# Fitting an antibody to a loop-rich site on PurS

A valine on a loop of the target sits among the antibody's nonpolar side chains, where the heavy and light chains both reach it. The target is PurS, a subunit of bacterial phosphoribosylformylglycinamidine synthase, and the binder is an antibody Fv. Nothing here is measured in a laboratory: structures and outcomes alike are a model's predictions.

Target sequence: MIVAVNVHLKKGVLDPQGKAVHHALETLGFKDVDGVRVGKQILLDINTDDKEKAIEIAKKAADELLANPVIENYEIEVK

Starting design: VH: QVQLVQSGAEVKKPGASVKVSCKAFGYTNEVIVIHWVRQAPGQGLEWVGWIIFQDGNTNYAQKFQGRVTMTRDTSISTAYMELSRLRSDDTAVYYCARPPGGGPGFGIWGQGTMVTVSS VL: DIQMTQSPSSVSASVGDRVTIACRASESIGLRLNWYQQRPGKAPQLLIYAARLLQSGVPSRFSGSGSGTDFTLTINSLQPEDFATYYCQQNRGTTFTFGGGTKLEIK

Predicted complex (target, then binder):
């Protein structure tokens, strides 16, 4: 089954890519967009039918490798 | 190529301060955490702290709280570590280091800055 | 703070030998453990990250194992360039700790 690890910067960490995108949107006339934050979705193809087991595997992968605890948080989402 | 280049060697007297710089080359459009690590002559590696280059947020090892200040100047892609009230046991090589863009661990290191504290 | 204990503090070995270096964390760090090599007069170089993954360009004679609190760096068939000091480092949270180092010397 497919499990998503949605990784994003912690609140308060400045996002240089988000700032660049926000500037571009302002230039194109999107003036009501007050900010942009960019994250990544990491899709794990986990060889199990057990939803709870798949979530535990994804959480362990995020805790051990996929998220940098200095600057990032993550959420798990079953697809 | 991503590269960290540090300022030159310093000789200081006890009680003084030292400010070491670390200039980043090959800058990417990602959040950069600059770590500072020191090594006294013949001794092991000791983590001093980190600074998030983009927002200036810092975290220091307990041992250095109150004596270390880390800053950065984004206009010249440079991070700084200042250590005050120097003692002879602060004599060490001071490194800056960072993770590469995709991996944990310190894959990129500056060349080191020797700080000598002597009367 | 998480304490990292490295053993032995030094080891003498010959070219072609197999060497094992141990690192123990004072609490579980999962796989958040890195290994570094430092040659005399040089900055450290990353060898292993996530306890077990070789950094790009590192020869396959290096391997890492373990999880939780007990970790091992193994060097198979030592080469002359492998005589250096080795450090483990935890990166579990927002503070970082190095082990005391293991000096690998020519017998």
């Amino acid at each position: 089954m497919i499990v998503a690890v949605n990784v994003h910067l912690k609140k308060g960490v400045l996002d240089p890519q988000g700032k660049a995108v926000h500037h571009a949107l302002e230039t194109l006339g999107f003036k009501d967009v007050d900010g942009v934050r960019v994250g990544k979705q990491i899709l794990l193809d986990i060889n199990t039918d057990d939803k709870e087991k798949a979530i535990e595997i994804a959480k362990k992968a995020a805790d051990e490798l996929l998220a940098n605890p200095v600057i990032e948080n993550y959420e798990i989402e079953v697809k | 190529q991503v590269q960290l280049v540090q300022s030159g060697a310093e000789v200081k007297k006890p009680g003084a301060s030292v400010k070491v710089s670390c200039k980043a080359f090959g800058y990417t459009n990602e959040v950069i955490v600059i770590h500072w690590v020191r090594q006294a002559p013949g001794q092991g590696l000791e983590w001093v702290g980190w600074i998030i280059f983009q927002d200036g947020n810092t975290n220091y090892a307990q041992k250095f709280q109150g004596r270390v200040t880390m800053t950065r100047d984004t206009s010249i892609s440079t991070a700084y570590m200042e250590l005050s009230r120097l003692r002879s046991d602060d004599t060490a090589v001071y490194y800056c280091a960072r993770p590469p863009g995709g991996g944990p661990g310190f894959g990129i290191w500056g060349q080191g800055t020797m700080v000598t504290v002597s009367s | 703070d998480i304490q990292m204990t490295q053993s032995p503090s030094s080891v003498s070995a010959s070219v072609g030998d197999r060497v094992t270096i141990a690192c123990r964390a004072s609490e579980s760090i999962g796989l958040r453990l890195n290994w570094y090599q430092q040659r005399p007069g040089k900055a450290p170089q990353l060898l292993i990250y996530a306890a077990r993954l070789l950094q790009s360009g590192v020869p396959s004679r290096f391997s890492g194992s373990g999880s939780g609190t007990d970790f091992t760096l193994t060097i198979n068939s030592l080469q002359p360039e492998d005589f250096a000091t080795y450090y483990c480092q935890q990166n579990r949270g927002t503070t970082f700790t190095f082990g005391g180092g293991t000096k690998l010397e020519i017998k």

Numbering runs sequentially along each chain, not by an antibody scheme. The valine is target Val70, met by heavy-chain Val33 and Trp50 and light-chain Phe96. Nearby, heavy-chain Val31 and Ile52 rest on target Ile71. Each variant is built on the template, meaning the best design so far, and compared with it.

## Heavy-chain Asp55Glu + light-chain Leu31Asn

What happens if heavy-chain Asp55 lengthens to glutamate while light-chain Leu31 becomes asparagine? The variant ranks far worse. In the template, the CDR-H2 aspartate lies against target Leu14 and the CDR-L1 leucine against target Glu64. The variant cannot be placed reliably on PurS, so neither mutation can be singled out.

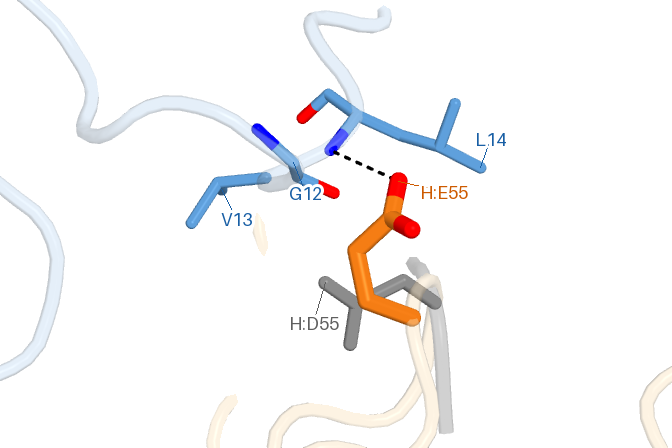
Heavy-chain Asp55Glu, with the old side chain in gray, the new one in orange, and target Gly12, Val13 and Leu14 in blue. Only one of the repeated predictions is pictured each time, with dashes for its possible hydrogen bonds; the discussion ignores those that don't recur across predictions.

## Heavy-chain Asp55Ile + light-chain Arg32Asp

How about heavy-chain Asp55Ile with light-chain Arg32Asp? This pair is expected to hurt badly. The CDR-L1 arginine hydrogen-bonds to the backbone of target Asp63, Glu64 and Ala67, around the end of a helix. Aspartate cannot donate such bonds, which may matter, but the contact with target Leu14 is also at stake, and no dependable complex emerges.

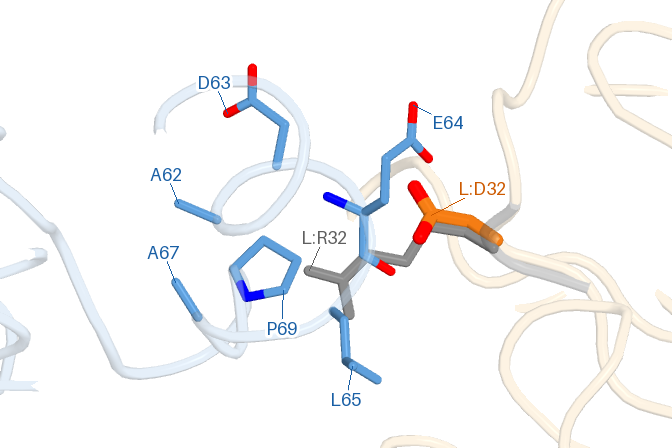
Light-chain Arg32Asp, overlaid on the template's pose, near target Asp63, Glu64 and Ala67.

## Heavy-chain Asn29Leu + Pro99Asn

Where do heavy-chain Asn29Leu in CDR-H1 and Pro99Asn in CDR-H3 take the design? It ranks better, and both mutations enter the template. Leucine leans on target Gln17, as asparagine did. The proline had no consistent contact, whereas its replacement grazes target Asn68. Better nonpolar packing or a freer loop could each contribute.

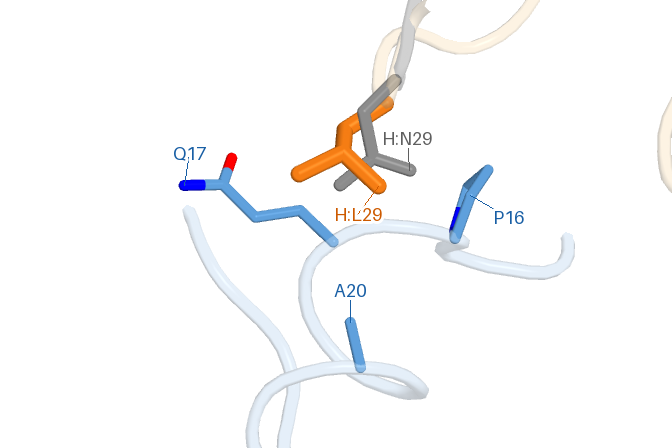
Heavy-chain Asn29Leu beside target Pro16, Gln17 and Ala20.

## Light-chain Gly30Ser + Ala50Met

What if two small light-chain residues grow, through Gly30Ser in CDR-L1 and Ala50Met in CDR-L2? The ranking is far worse. The glycine only brushes target Glu64, and the alanine target Leu65. There may be little room beside this helix, though the variant's placement is too uncertain to show a clash.

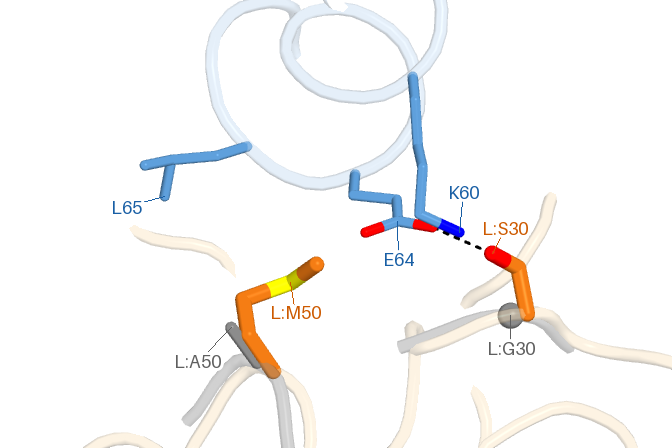
Light-chain Gly30Ser + Ala50Met near target Lys60, Glu64 and Leu65.

## Heavy-chain Phe53Leu + Asn57Gln

How does CDR-H2 respond to heavy-chain Phe53Leu + Asn57Gln? The pair is expected to help and is carried forward. Position 53 has no lasting contact either way. Gln57, unlike the shorter asparagine, hydrogen-bonds to the backbone of target Gly12, and heavy-chain Asp55 gains a bond to the backbone of target Leu14. Extra reach is a plausible explanation, although the two mutations are not tested apart.

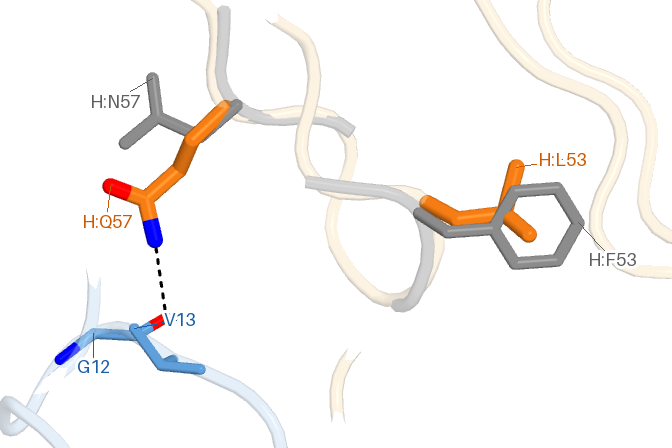
Heavy-chain Phe53Leu + Asn57Gln with target Gly12 and Val13.

## Heavy-chain Asp55Thr + light-chain Phe96Arg

What would you expect from heavy-chain Asp55Thr with light-chain Phe96Arg? They rank far worse, with no trustworthy binding geometry. The template's aspartate bonds to target Leu14, and its CDR-L3 phenylalanine covers target Val70. A charge beside that valine is probably costly, though threonine may share the blame.

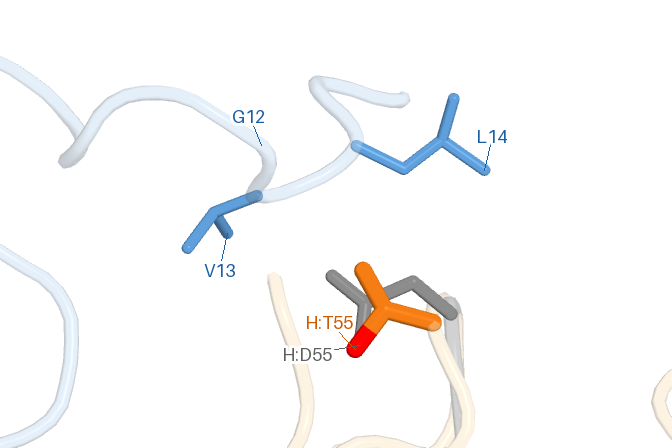
Heavy-chain Asp55Thr near target Gly12, Val13 and Leu14.

## Heavy-chain Leu29His + Asp55Ala

Does heavy-chain Leu29His + Asp55Ala help or hurt? It is expected to hurt. Histidine keeps the contact with target Gln17. Alanine settles against target Val13 instead of bonding to Leu14, and heavy-chain Gln57 loses its bond to target Gly12. Heavy-chain Ile52 picks up target Val13 and Val70, apparently without making up the difference.

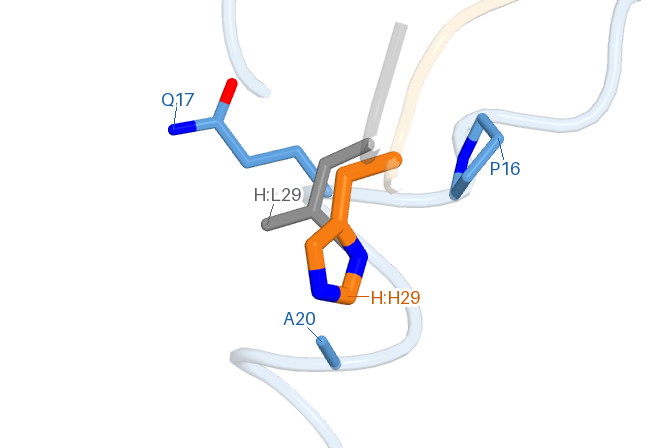
Heavy-chain Leu29His beside target Pro16, Gln17 and Ala20.

## Heavy-chain Asp55Gly + light-chain Arg32Asn

What follows when heavy-chain Asp55Gly and light-chain Arg32Asn each remove a charge? The variant ranks about the same, and the template stays. Glycine gives up the bond to target Leu14 and only skims it and Gly12. However, the backbone of heavy-chain Gln54 now bonds to that of target Leu14, and heavy-chain Ile52 adds contact with target Val13 and Val70. Asparagine retains the arginine's bond to target Asp63 and its packing against Glu64. Gains and losses may roughly cancel.

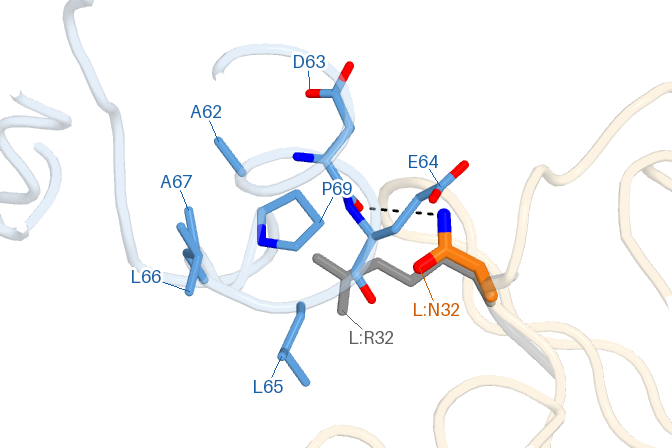
Light-chain Arg32Asn near target Asp63, Glu64 and Ala67.

## Heavy-chain Gln54Thr + Gln57Tyr

How do the heavy-chain mutations Gln54Thr + Gln57Tyr fare in CDR-H2? Together they rank worse. Threonine still meets target Leu14 and Pro16, while tyrosine keeps the bond to the backbone of target Gly12 and also lies against it. These contacts do not explain the decline.

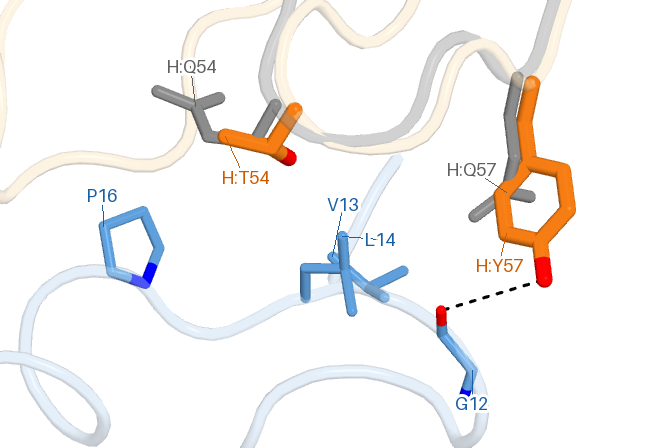
Heavy-chain Gln54Thr + Gln57Tyr with target Gly12, Val13, Leu14 and Pro16.

## Heavy-chain Ile32Leu + Thr58Ile + Gly103Arg

What comes of one mutation in each heavy-chain CDR, Ile32Leu + Thr58Ile + Gly103Arg? The variant ranks better and becomes the template. None of these positions holds a stable contact before or after, but heavy-chain Pro104 now rests on target Leu65. The benefit may be indirect, through loop shape, and cannot be assigned to one mutation.

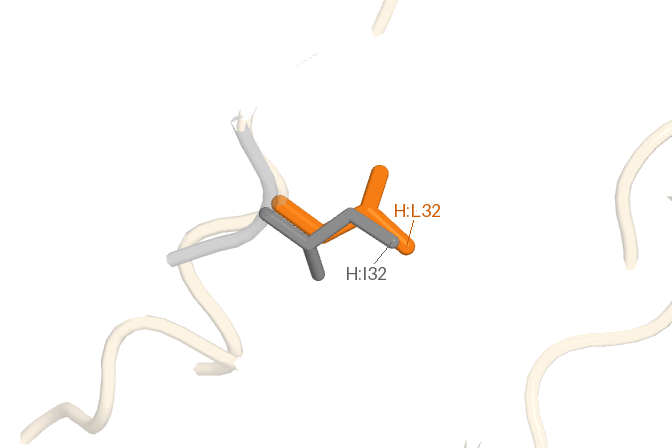
Heavy-chain Ile32Leu, with no target residue close enough to draw.

## Heavy-chain Leu29Ile + Ile52Val + Asp55Pro

And if the heavy chain takes Leu29Ile + Ile52Val + Asp55Pro? These are expected to hurt greatly. Isoleucine still meets target Gln17, but the shorter valine scarcely reaches target Ile71 or Val13. Proline trades the bond to target Leu14 for packing against Gly12 and Val13. Heavy-chain Gln54 gains a backbone bond to target Leu14, yet both it and heavy-chain Val31 lose target Pro16. Looser hydrophobic packing is a likely cost.

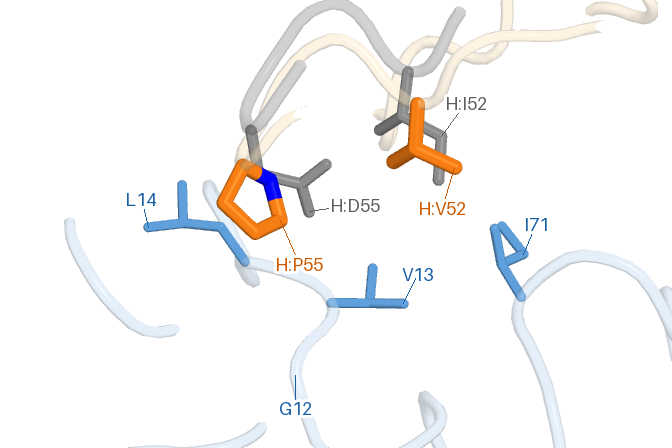
Heavy-chain Ile52Val + Asp55Pro near target Gly12, Val13, Leu14 and Ile71.

## Heavy-chain Gln57Leu + Pro104Phe

Which way does heavy-chain Gln57Leu + Pro104Phe move the design? It ranks worse. Leucine touches target Val13, but its side chain cannot replace the hydrogen bond to Gly12. Phenylalanine, despite its size, makes only glancing contact with target Leu65, where proline sat closely. Either loss could matter.

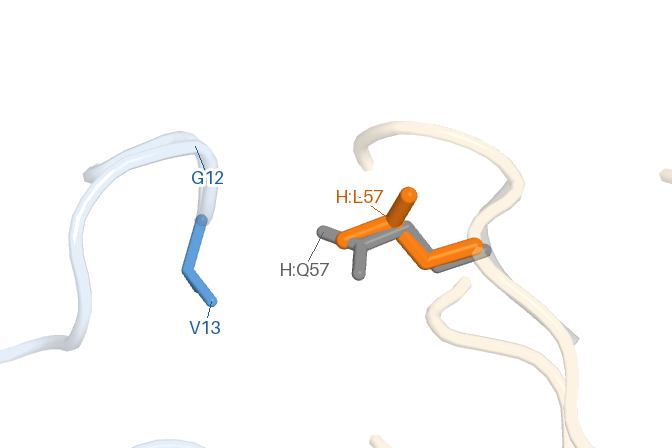
Heavy-chain Gln57Leu beside target Gly12 and Val13.

## Light-chain Arg32Phe + Arg92Tyr

What if light-chain Arg32Phe + Arg92Tyr exchanges charges for aromatic rings? The result ranks far worse and has no reliable placement. In the template, Arg32 bonds to the backbone of target Asp63 and Ala67, while Arg92 in CDR-L3 just grazes target Pro69. Phenylalanine, like the earlier aspartate and unlike asparagine, lacks a side-chain donor, which suggests that position 32 needs one.

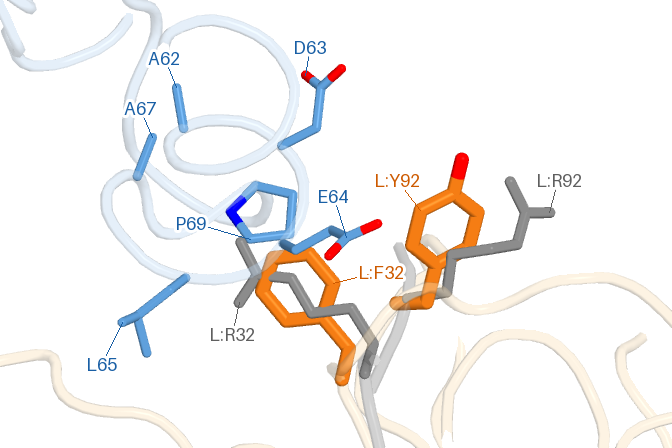
Light-chain Arg32Phe + Arg92Tyr near target Asp63, Glu64, Ala67 and Pro69.

## Heavy-chain Val33Tyr + Asn99Gln

How do the larger side chains of heavy-chain Val33Tyr + Asn99Gln compare? They rank far worse, and the modelled complex becomes uncertain. The CDR-H1 valine sits against target Val70, whereas the asparagine hardly reaches target Asn68. Tyrosine may overcrowd the core, though the glutamine's part is unknown.

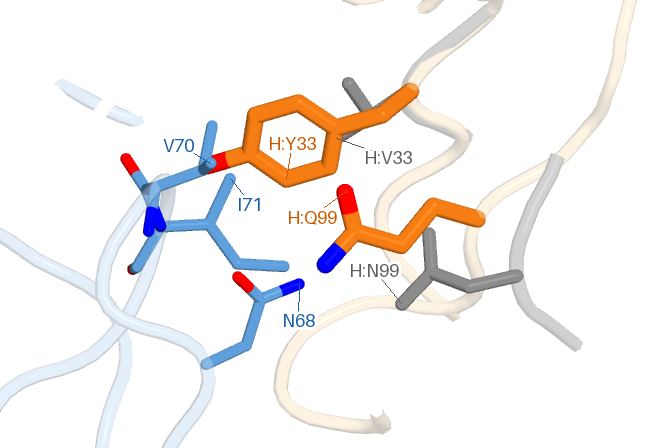
Heavy-chain Val33Tyr + Asn99Gln, overlaid on the template's pose, near target Asn68, Val70 and Ile71.

## Heavy-chain Pro100Gly + light-chain Asn91Asp

What about heavy-chain Pro100Gly in CDR-H3 with light-chain Asn91Asp in CDR-L3? They are expected to help, and both are kept. Neither proline nor glycine holds a contact, and aspartate brushes target Pro69 just as asparagine did. The contacts leave this gain unexplained.

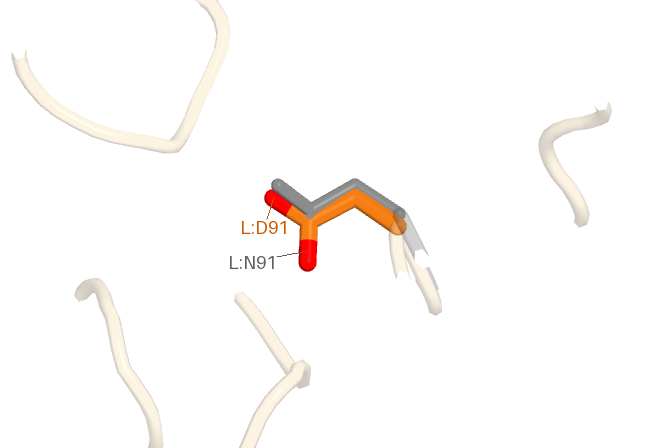
Light-chain Asn91Asp, with no target residue near enough to be shown.

## The resulting design

This last variant is the overall best, ranking far better than the start, with a confidently predicted interface. It carries heavy-chain Asn29Leu + Ile32Leu + Phe53Leu + Asn57Gln + Thr58Ile + Pro99Asn + Pro100Gly + Gly103Arg and light-chain Asn91Asp.

Final design: VH: QVQLVQSGAEVKKPGASVKVSCKAFGYTLEVLVIHWVRQAPGQGLEWVGWIILQDGQINYAQKFQGRVTMTRDTSISTAYMELSRLRSDDTAVYYCARNGGGRPGFGIWGQGTMVTVSS VL: DIQMTQSPSSVSASVGDRVTIACRASESIGLRLNWYQQRPGKAPQLLIYAARLLQSGVPSRFSGSGSGTDFTLTINSLQPEDFATYYCQQDRGTTFTFGGGTKLEIK

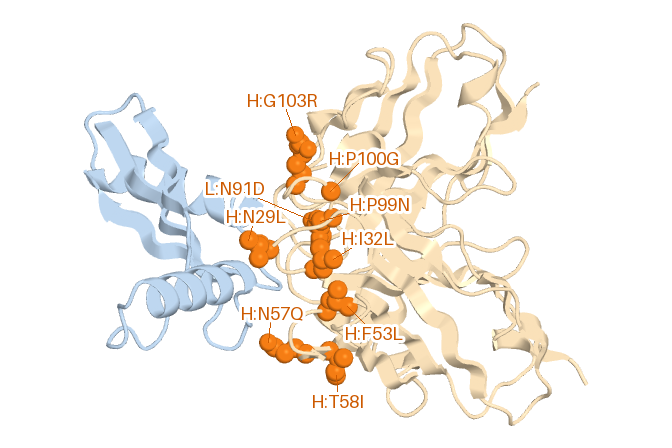
The whole final complex, with the target in pale blue, the binder in pale orange and side chains that differ from the start as orange spheres.

## What does PurS want from a binder?

The predictions favor a close-fitting hydrophobic core: compact heavy-chain Val33, aromatic heavy-chain Trp50 and aromatic light-chain Phe96 around target Val70, with aliphatic heavy-chain Val31 and Ile52 on target Ile71. Around it, heavy-chain Leu29, Gln54 and Pro104 cover target Gln17, Pro16 and Leu65 respectively, and light-chain Leu31 meets target Glu64.

They also favor polar partners for the target's backbone. Heavy-chain Gln57 serves target Gly12, and heavy-chain Asp55 serves target Leu14, although glycine at 55 is tolerated in a variant where the neighboring backbone supplies a bond. Light-chain position 32 appears to need a donor near target Asp63, either arginine or asparagine.

The predictions disfavor variants that put charge or extra bulk against target Val70, shorten heavy-chain Ile52, enlarge light-chain Gly30 and Ala50, or remove that light-chain donor. Because mutations always come in groups here, these lessons are inferences. Every improving variant leaves the core residues alone and changes positions at the rim or with little prior contact.